Reshaping a minibinder against a Niabella zinc-ribbon protein

The binder covers a patch of β-strands and neighbouring loops on its target, a DUF2116 family Zn-ribbon domain-containing protein from Niabella. This surface mixes aromatic and aliphatic side chains with charged ones, mostly lysine and arginine.

Target sequence: MYAENQLNMPTPPSSPKKCLFCHKPVKGRSDKKFCDDYCRNNYNNAQKGNATNLIRNVNNALRKNRQLLSGHLKEGDKNIKIQRSKLQSAGFQFKYSTNQYRTKDGRTYFFCYDFGYLLLENEWVLVVRK

Starting binder, a helical protein of 77 residues: MSEELKKKIKELFKDAKEVIKELKKRGSEQADKDIEDIEELIREVEEEVKKGNEEKAKEKLFELKLDLTMAEIRLQQ

The binder's third helix lies across the strands, while its second helix meets the loop carrying the target's Lys104. All structures and effects described here come from computed models of the complex, and none has been measured. Each step makes one replacement in the template, meaning the best design so far.

Step 1. The K7R variant is predicted to associate with the target about as readily as the template. Position 7 lies in the binder's first helix, where neither lysine nor arginine makes lasting contact with the target. The exchange also preserves the positive charge, so the interface has little to respond to. Lys7 stays.

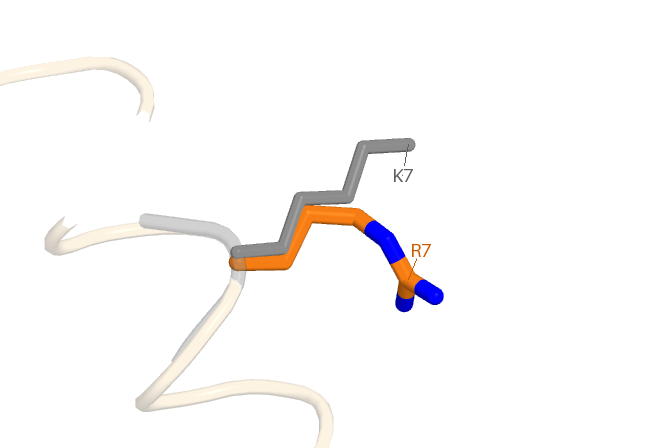
K7R, with no target residue near enough to draw; close-ups show the old side chain in gray, the new one in orange and target residues in blue. The close-ups each come from a single predicted structure, whose polar contacts are dashed; only those that persist from model to model count as bonds in the text.

Step 2. With E40Q, the modelled complex is likely no tighter or looser than with the template. Glu40, in the second helix, forms a salt bridge with the target's Lys104, whereas neutral glutamine only grazes it. The binder's Glu44 loses its bridge to that lysine too. These ion pairs appear to add little, as is common where water competes for the charges. The template is unchanged.

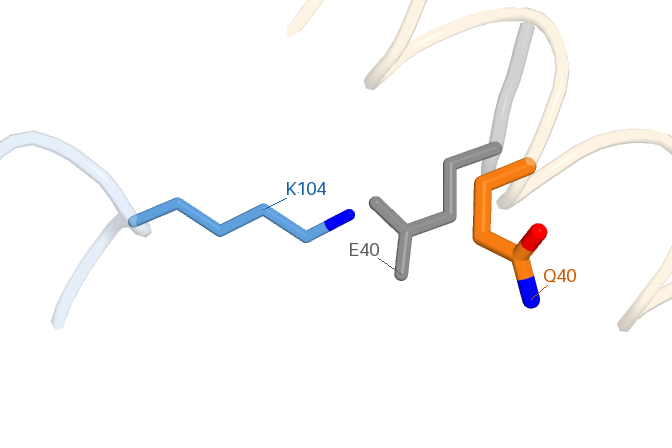
E40Q beside the target's Lys104.

Step 3. There is reason to expect that E44G makes binding neither stronger nor weaker. Glycine removes the side chain, a helical turn beyond position 40, and with it the salt bridge to the target's Lys104. This again suggests that the bridge is dispensable. The replacement is not kept.

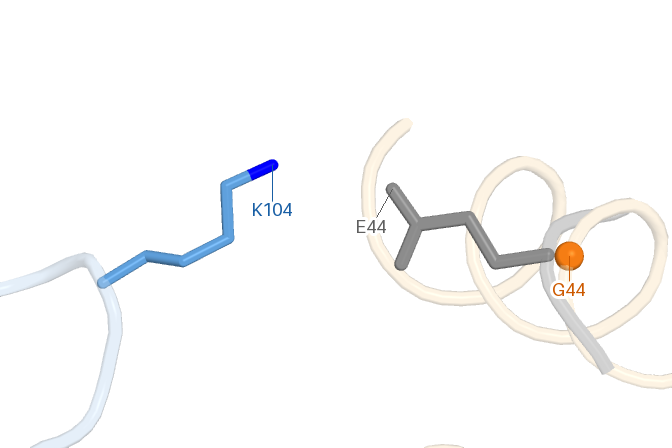
E44G and the target's Lys104.

Step 4. Taken alone, D37N is predicted to bind the target more tightly than the template. Asparagine keeps the shape of aspartate without its charge, and both rest against the target's Lys104 from the second helix. The only new feature is the binder's Lys60 approaching that same lysine, which should be repulsive, so the contacts do not explain the gain. Asn37 enters the template.

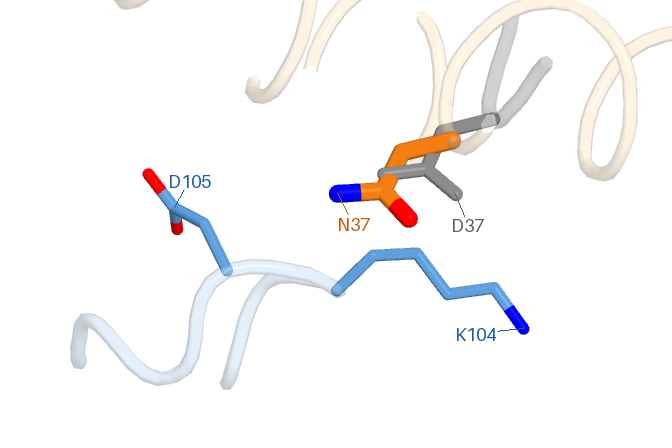
D37N with the target's Lys104 and Asp105.

Step 5. The R74F variant is predicted to associate far less readily than the template. Arg74, near the end of the third helix, pairs with the target's Asp105, although it also lies close to the positive Arg107. With phenylalanine, the model cannot place the binder reliably, so there are no new contacts to read. A plausible inference is that a hydrophobic ring suits this charged spot poorly. Arg74 stays.

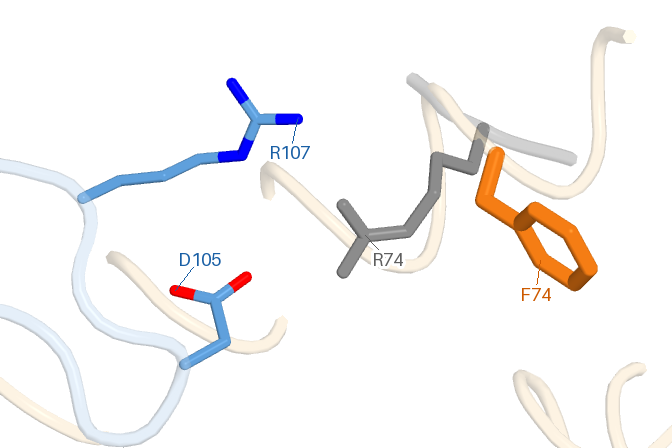
Position 74 in R74F, with the target's Asp105 and Arg107.

Step 6. The complex bearing M70Y is computed to be about as tight as the template's. Met70, in the third helix, lies against the target's Arg107 and Leu120, and tyrosine reaches Leu118 as well. Elsewhere, the binder's Glu63 gains a hydrogen bond to Tyr101, its Asp67 pairs with Arg107 and its Ile73 meets Lys81. However, the binder's Asn37 and Leu41 leave Lys104, and its Arg74 loses the bridge to Asp105. Gains and losses may cancel, and the template stands.

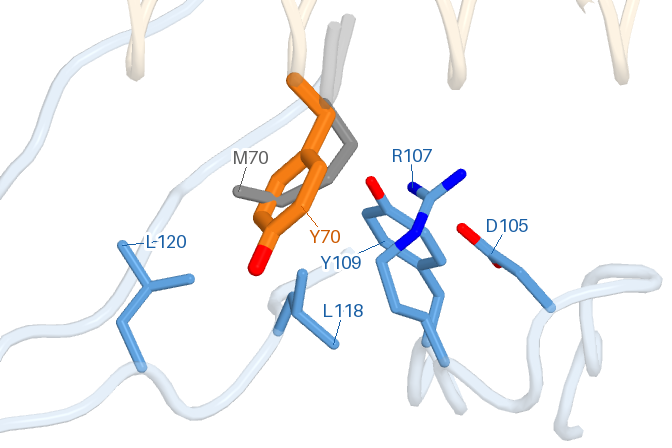
M70Y among the target's Arg107, Tyr109, Leu118 and Leu120.

Step 7. E44W is expected to make binding weaker. Tryptophan gives up the salt bridge to the target's Lys104 and finds no stable partner. Glycine lost that bridge harmlessly, so bulk is the likelier problem. Consistent with a shifted second helix, the binder's Asn37, Leu41 and Lys60 all move away from Lys104, while its Glu63 gains packing and a hydrogen bond with the target's Tyr101. Glu44 is retained.

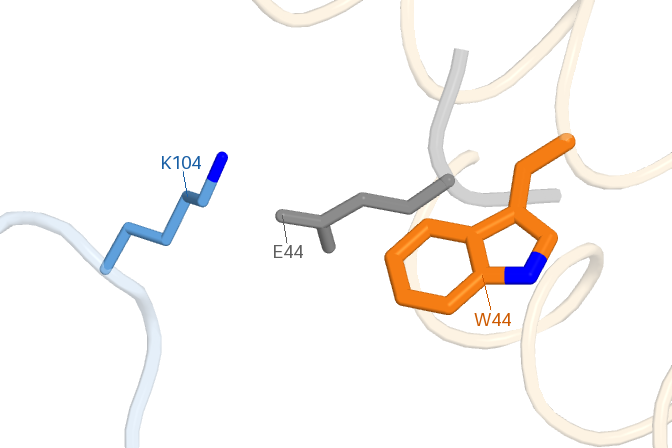
E44W shown with the target's Lys104.

Step 8. On its own, K65V is predicted to bind less tightly than the template. From the third helix, Lys65 donates a hydrogen bond to the backbone of the target's Arg129, near the end of that chain. The valine variant yields no trustworthy arrangement of the complex. Valine's short side chain has no donor and is a poor helix former, either of which could matter. Lys65 stays.

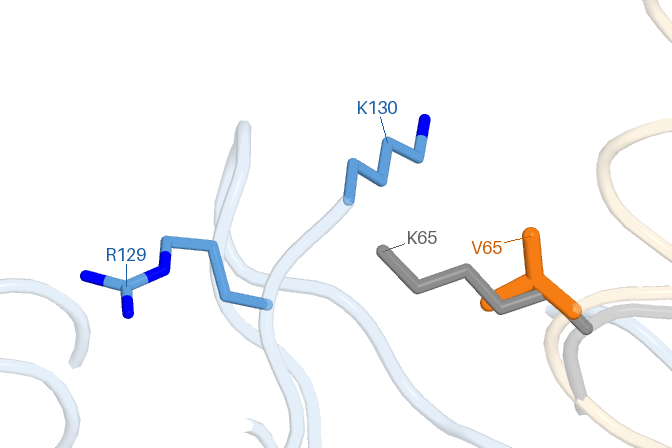
K65V near the target's Arg129 and Lys130.

Step 9. In the prediction, the I73Y variant associates about as readily as the template. Ile73, late in the third helix, rests on the target's Leu126, while the longer tyrosine lies against Lys81 and Leu120 instead. One patch of packing seems to substitute for another, and the template keeps isoleucine.

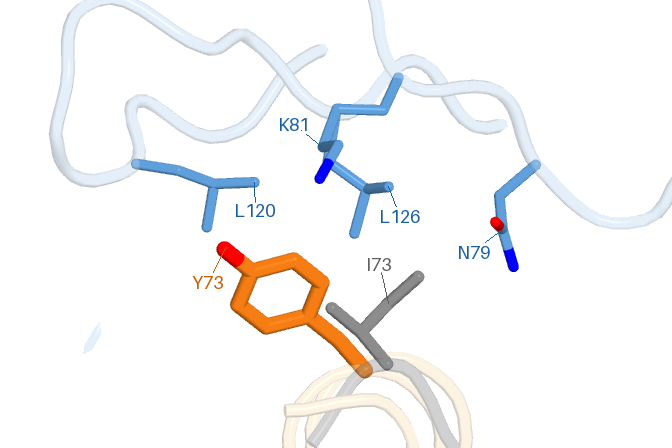
I73Y with the target's Lys81, Leu120 and Leu126.

Step 10. With R74L, the modelled complex is likely looser than with the template. Leucine cannot reproduce arginine's salt bridge to the target's Asp105, and the binder's placement again becomes uncertain, though the setback is smaller than with phenylalanine. Both results suggest that this position prefers a charged or polar side chain. The bridge itself may not be the whole reason, since M70Y lost it at no net cost. Arg74 remains.

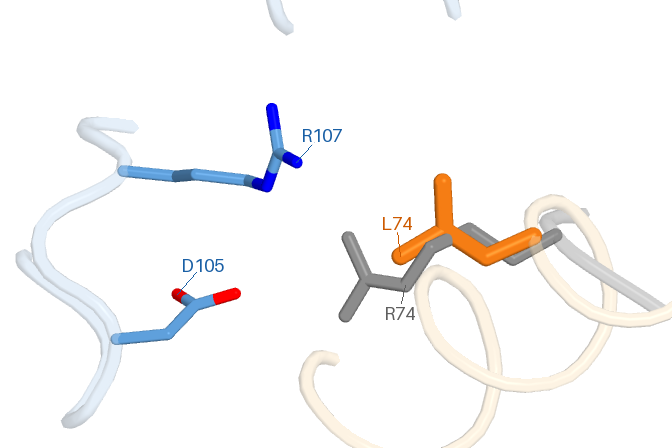
R74L alongside the target's Asp105 and Arg107.

Step 11. L41F is expected to leave binding essentially unchanged. Leucine and phenylalanine both lean on the target's Lys104, whose long hydrocarbon stem can accept either kind of partner. The binder's Lys60 withdraws from that lysine, and its Thr69 loses touch with the target's Asn79. The larger ring brings no evident benefit and is not adopted.

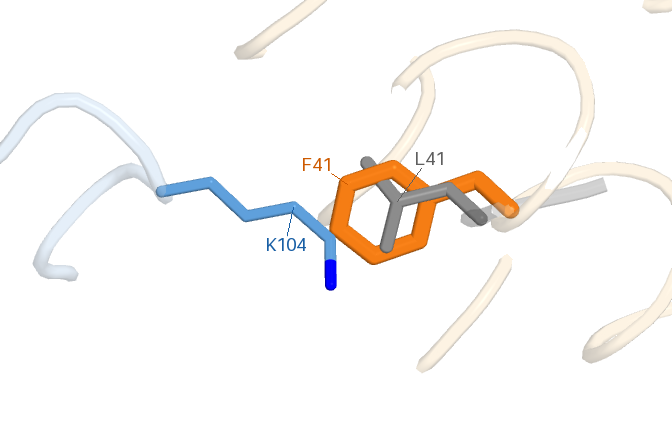
L41F next to the target's Lys104.

Step 12. By itself, F62W is predicted to bind less tightly than the template. Phe62, in the third helix, nestles against the target's Tyr101, Phe111 and Lys130. With tryptophan, the model settles on no dependable binding position. Both residues are aromatic, so the likely inference is that the larger indole does not fit a space that suits a phenyl ring. Phe62 stays.

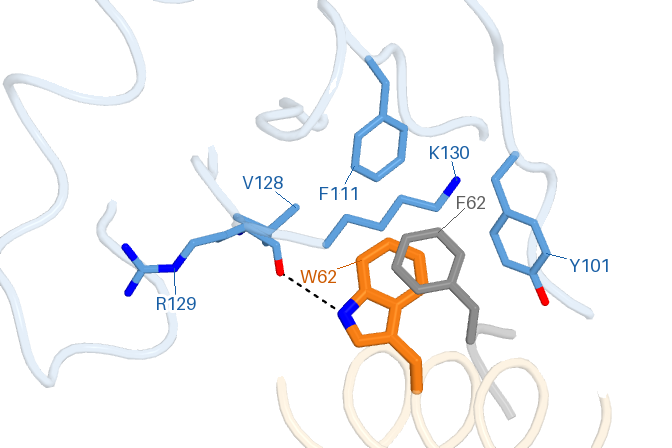
F62W amid the target's Tyr101, Phe111, Val128 and Lys130.

Step 13. The L66M variant is predicted to associate far more readily than the template. Leu66, midway along the third helix, contacts the target's Tyr101, Thr103 and Tyr109. Methionine keeps both tyrosines and a hydrogen bond from the binder's backbone to Tyr109, but trades Thr103 for Phe111 and Val128. Its longer, unbranched side chain probably reaches further into this hydrophobic patch, and sulfur sits well against aromatic rings. Around it, the binder's Glu63 settles on Tyr101, its Asp67 hydrogen-bonds to that tyrosine, its Lys65 packs against Lys130, and its Lys60 moves clear of Lys104. Met66 joins Asn37 in the template.

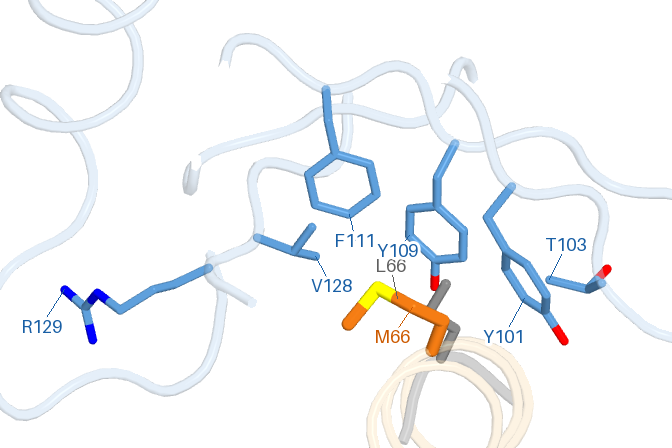
L66M with the target's Tyr101, Thr103, Tyr109, Phe111 and Val128.

Step 14. The complex bearing D67E is computed to be much like the template's in strength. At this third-helix position, both acids hydrogen-bond to the target's Tyr101 and the backbone of Lys104, and both touch Tyr101, Thr103 and Lys104. Glutamate avoids aspartate's close approach to the negative Asp105, but the binder's Glu40, Leu41 and Glu44 lose their hold on Lys104. Either acid appears to serve, and Asp67 stays.

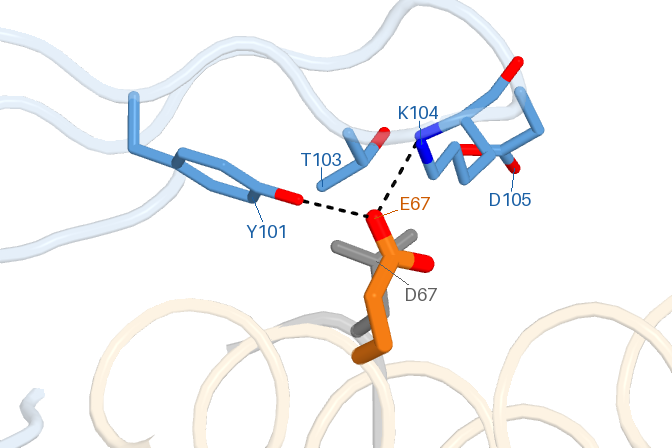
D67E with the target's Tyr101, Thr103, Lys104 and Asp105.

Step 15. There is reason to expect that E72W neither strengthens nor weakens binding. Glu72 paired with the target's Lys78 in the starting design, but only brushes it in the current template. Tryptophan makes no persistent contact, and the binder's Glu40 loses its bridge to Lys104. This edge of the third helix seems to contribute little, and the replacement is dropped.

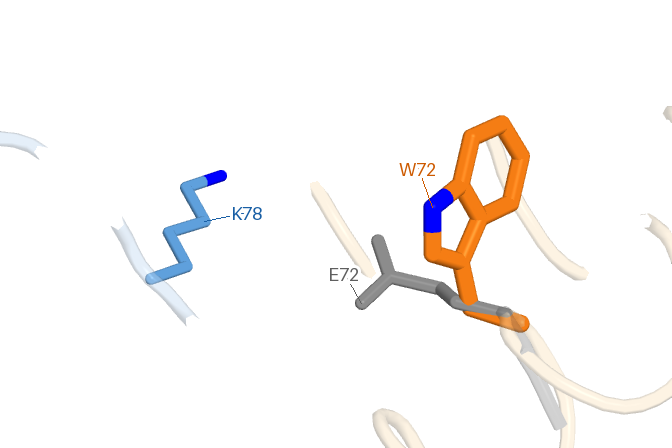
E72W and the target's Lys78.

Step 16. Taken alone, K65M is predicted to bind far less tightly than the template. Lys65 now hydrogen-bonds to the backbone of the target's Arg129 and Lys130, besides packing against Lys130. Methionine preserves the packing but loses the hydrogen bonds. Because it has similar length and favors helices, this result and that of valine together point to lysine's charged amino group as the important feature. Lys65 is retained.

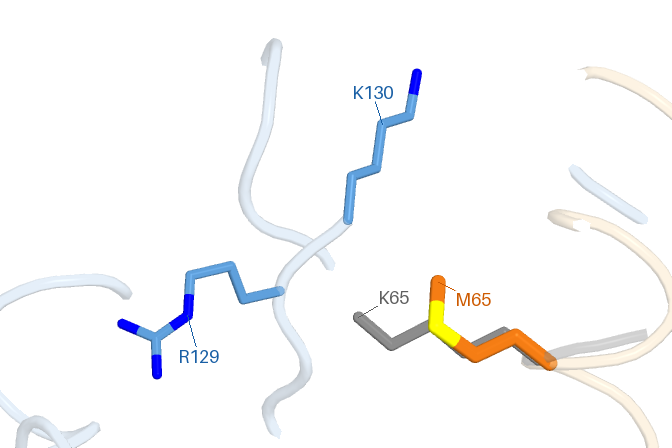
K65M beside the target's Arg129 and Lys130.

Step 17. The E63V variant is predicted to associate far less readily than the template. Glutamate and valine both touch the target's Tyr101 from the third helix. The binder's Asn37 gains a hydrogen bond to the target's Lys104, while its Leu41, Glu44 and Asp67 lose packing or ion pairing there. Similar losses were tolerated earlier, so the contacts leave the size of the drop unexplained. Valine may strain the helix, or the negative charge may matter on this lysine-rich surface. Glu63 stays.

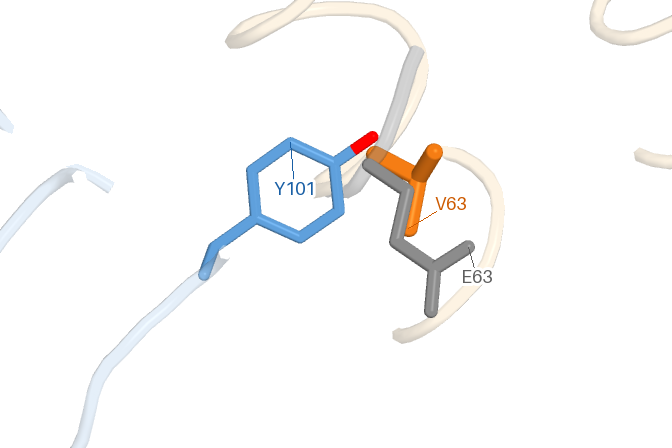
E63V against the target's Tyr101.

Step 18. With M70L, the modelled complex is likely tighter than with the template. Leucine keeps methionine's contacts with the target's Arg107 and Leu118 but gives up Leu120. The binder's Asp67 also draws back from the target's Lys104 and the like-charged Asp105. Relief of that repulsion may help, as may leucine's lower flexibility. Since tyrosine reached further on an earlier template without a gain, fit seems to count for more than contact area. Leu70 is adopted.

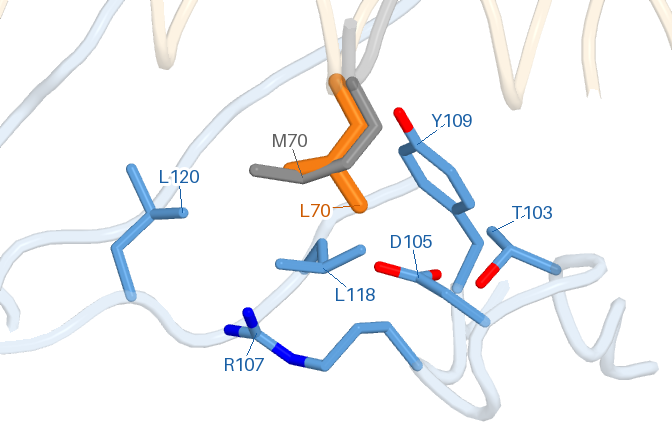
M70L among the target's Asp105, Arg107, Leu118 and Leu120.

The best design overall carries D37N, L66M and M70L. It is predicted to bind far better than the starting design, and its interface is modelled with confidence.

Final sequence: MSEELKKKIKELFKDAKEVIKELKKRGSEQADKDIENIEELIREVEEEVKKGNEEKAKEKLFELKMDLTLAEIRLQQ

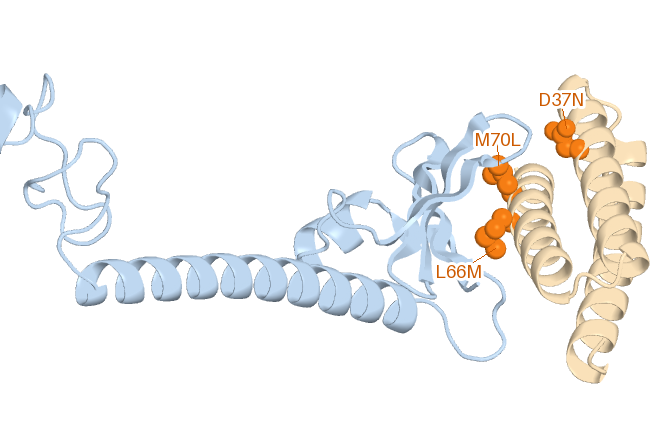
The whole final complex, with the target in pale blue, the binder in pale orange and the side chains that differ from the start as orange spheres.

For this target, the predictions favor an interface carried by the binder's third helix. Its hydrophobic centre calls for phenylalanine at 62 and flexible methionine at 66, against the target's Tyr101, Tyr109, Phe111 and Val128, with leucine at 70 against Arg107 and Leu118. Around that centre, they favor lysine at 65 to bond with the target's terminal backbone, arginine at 74 facing Asp105, glutamate at 63 and either acid at 67.

In the second helix, asparagine is preferred to aspartate at 37, while the salt bridges to the target's Lys104 appear optional. Binder positions 41, 72 and 73 accept aromatic side chains without a predicted gain. The changes to avoid are tryptophan at 44 or 62, valine at 63, and hydrophobic replacements for Lys65 or Arg74.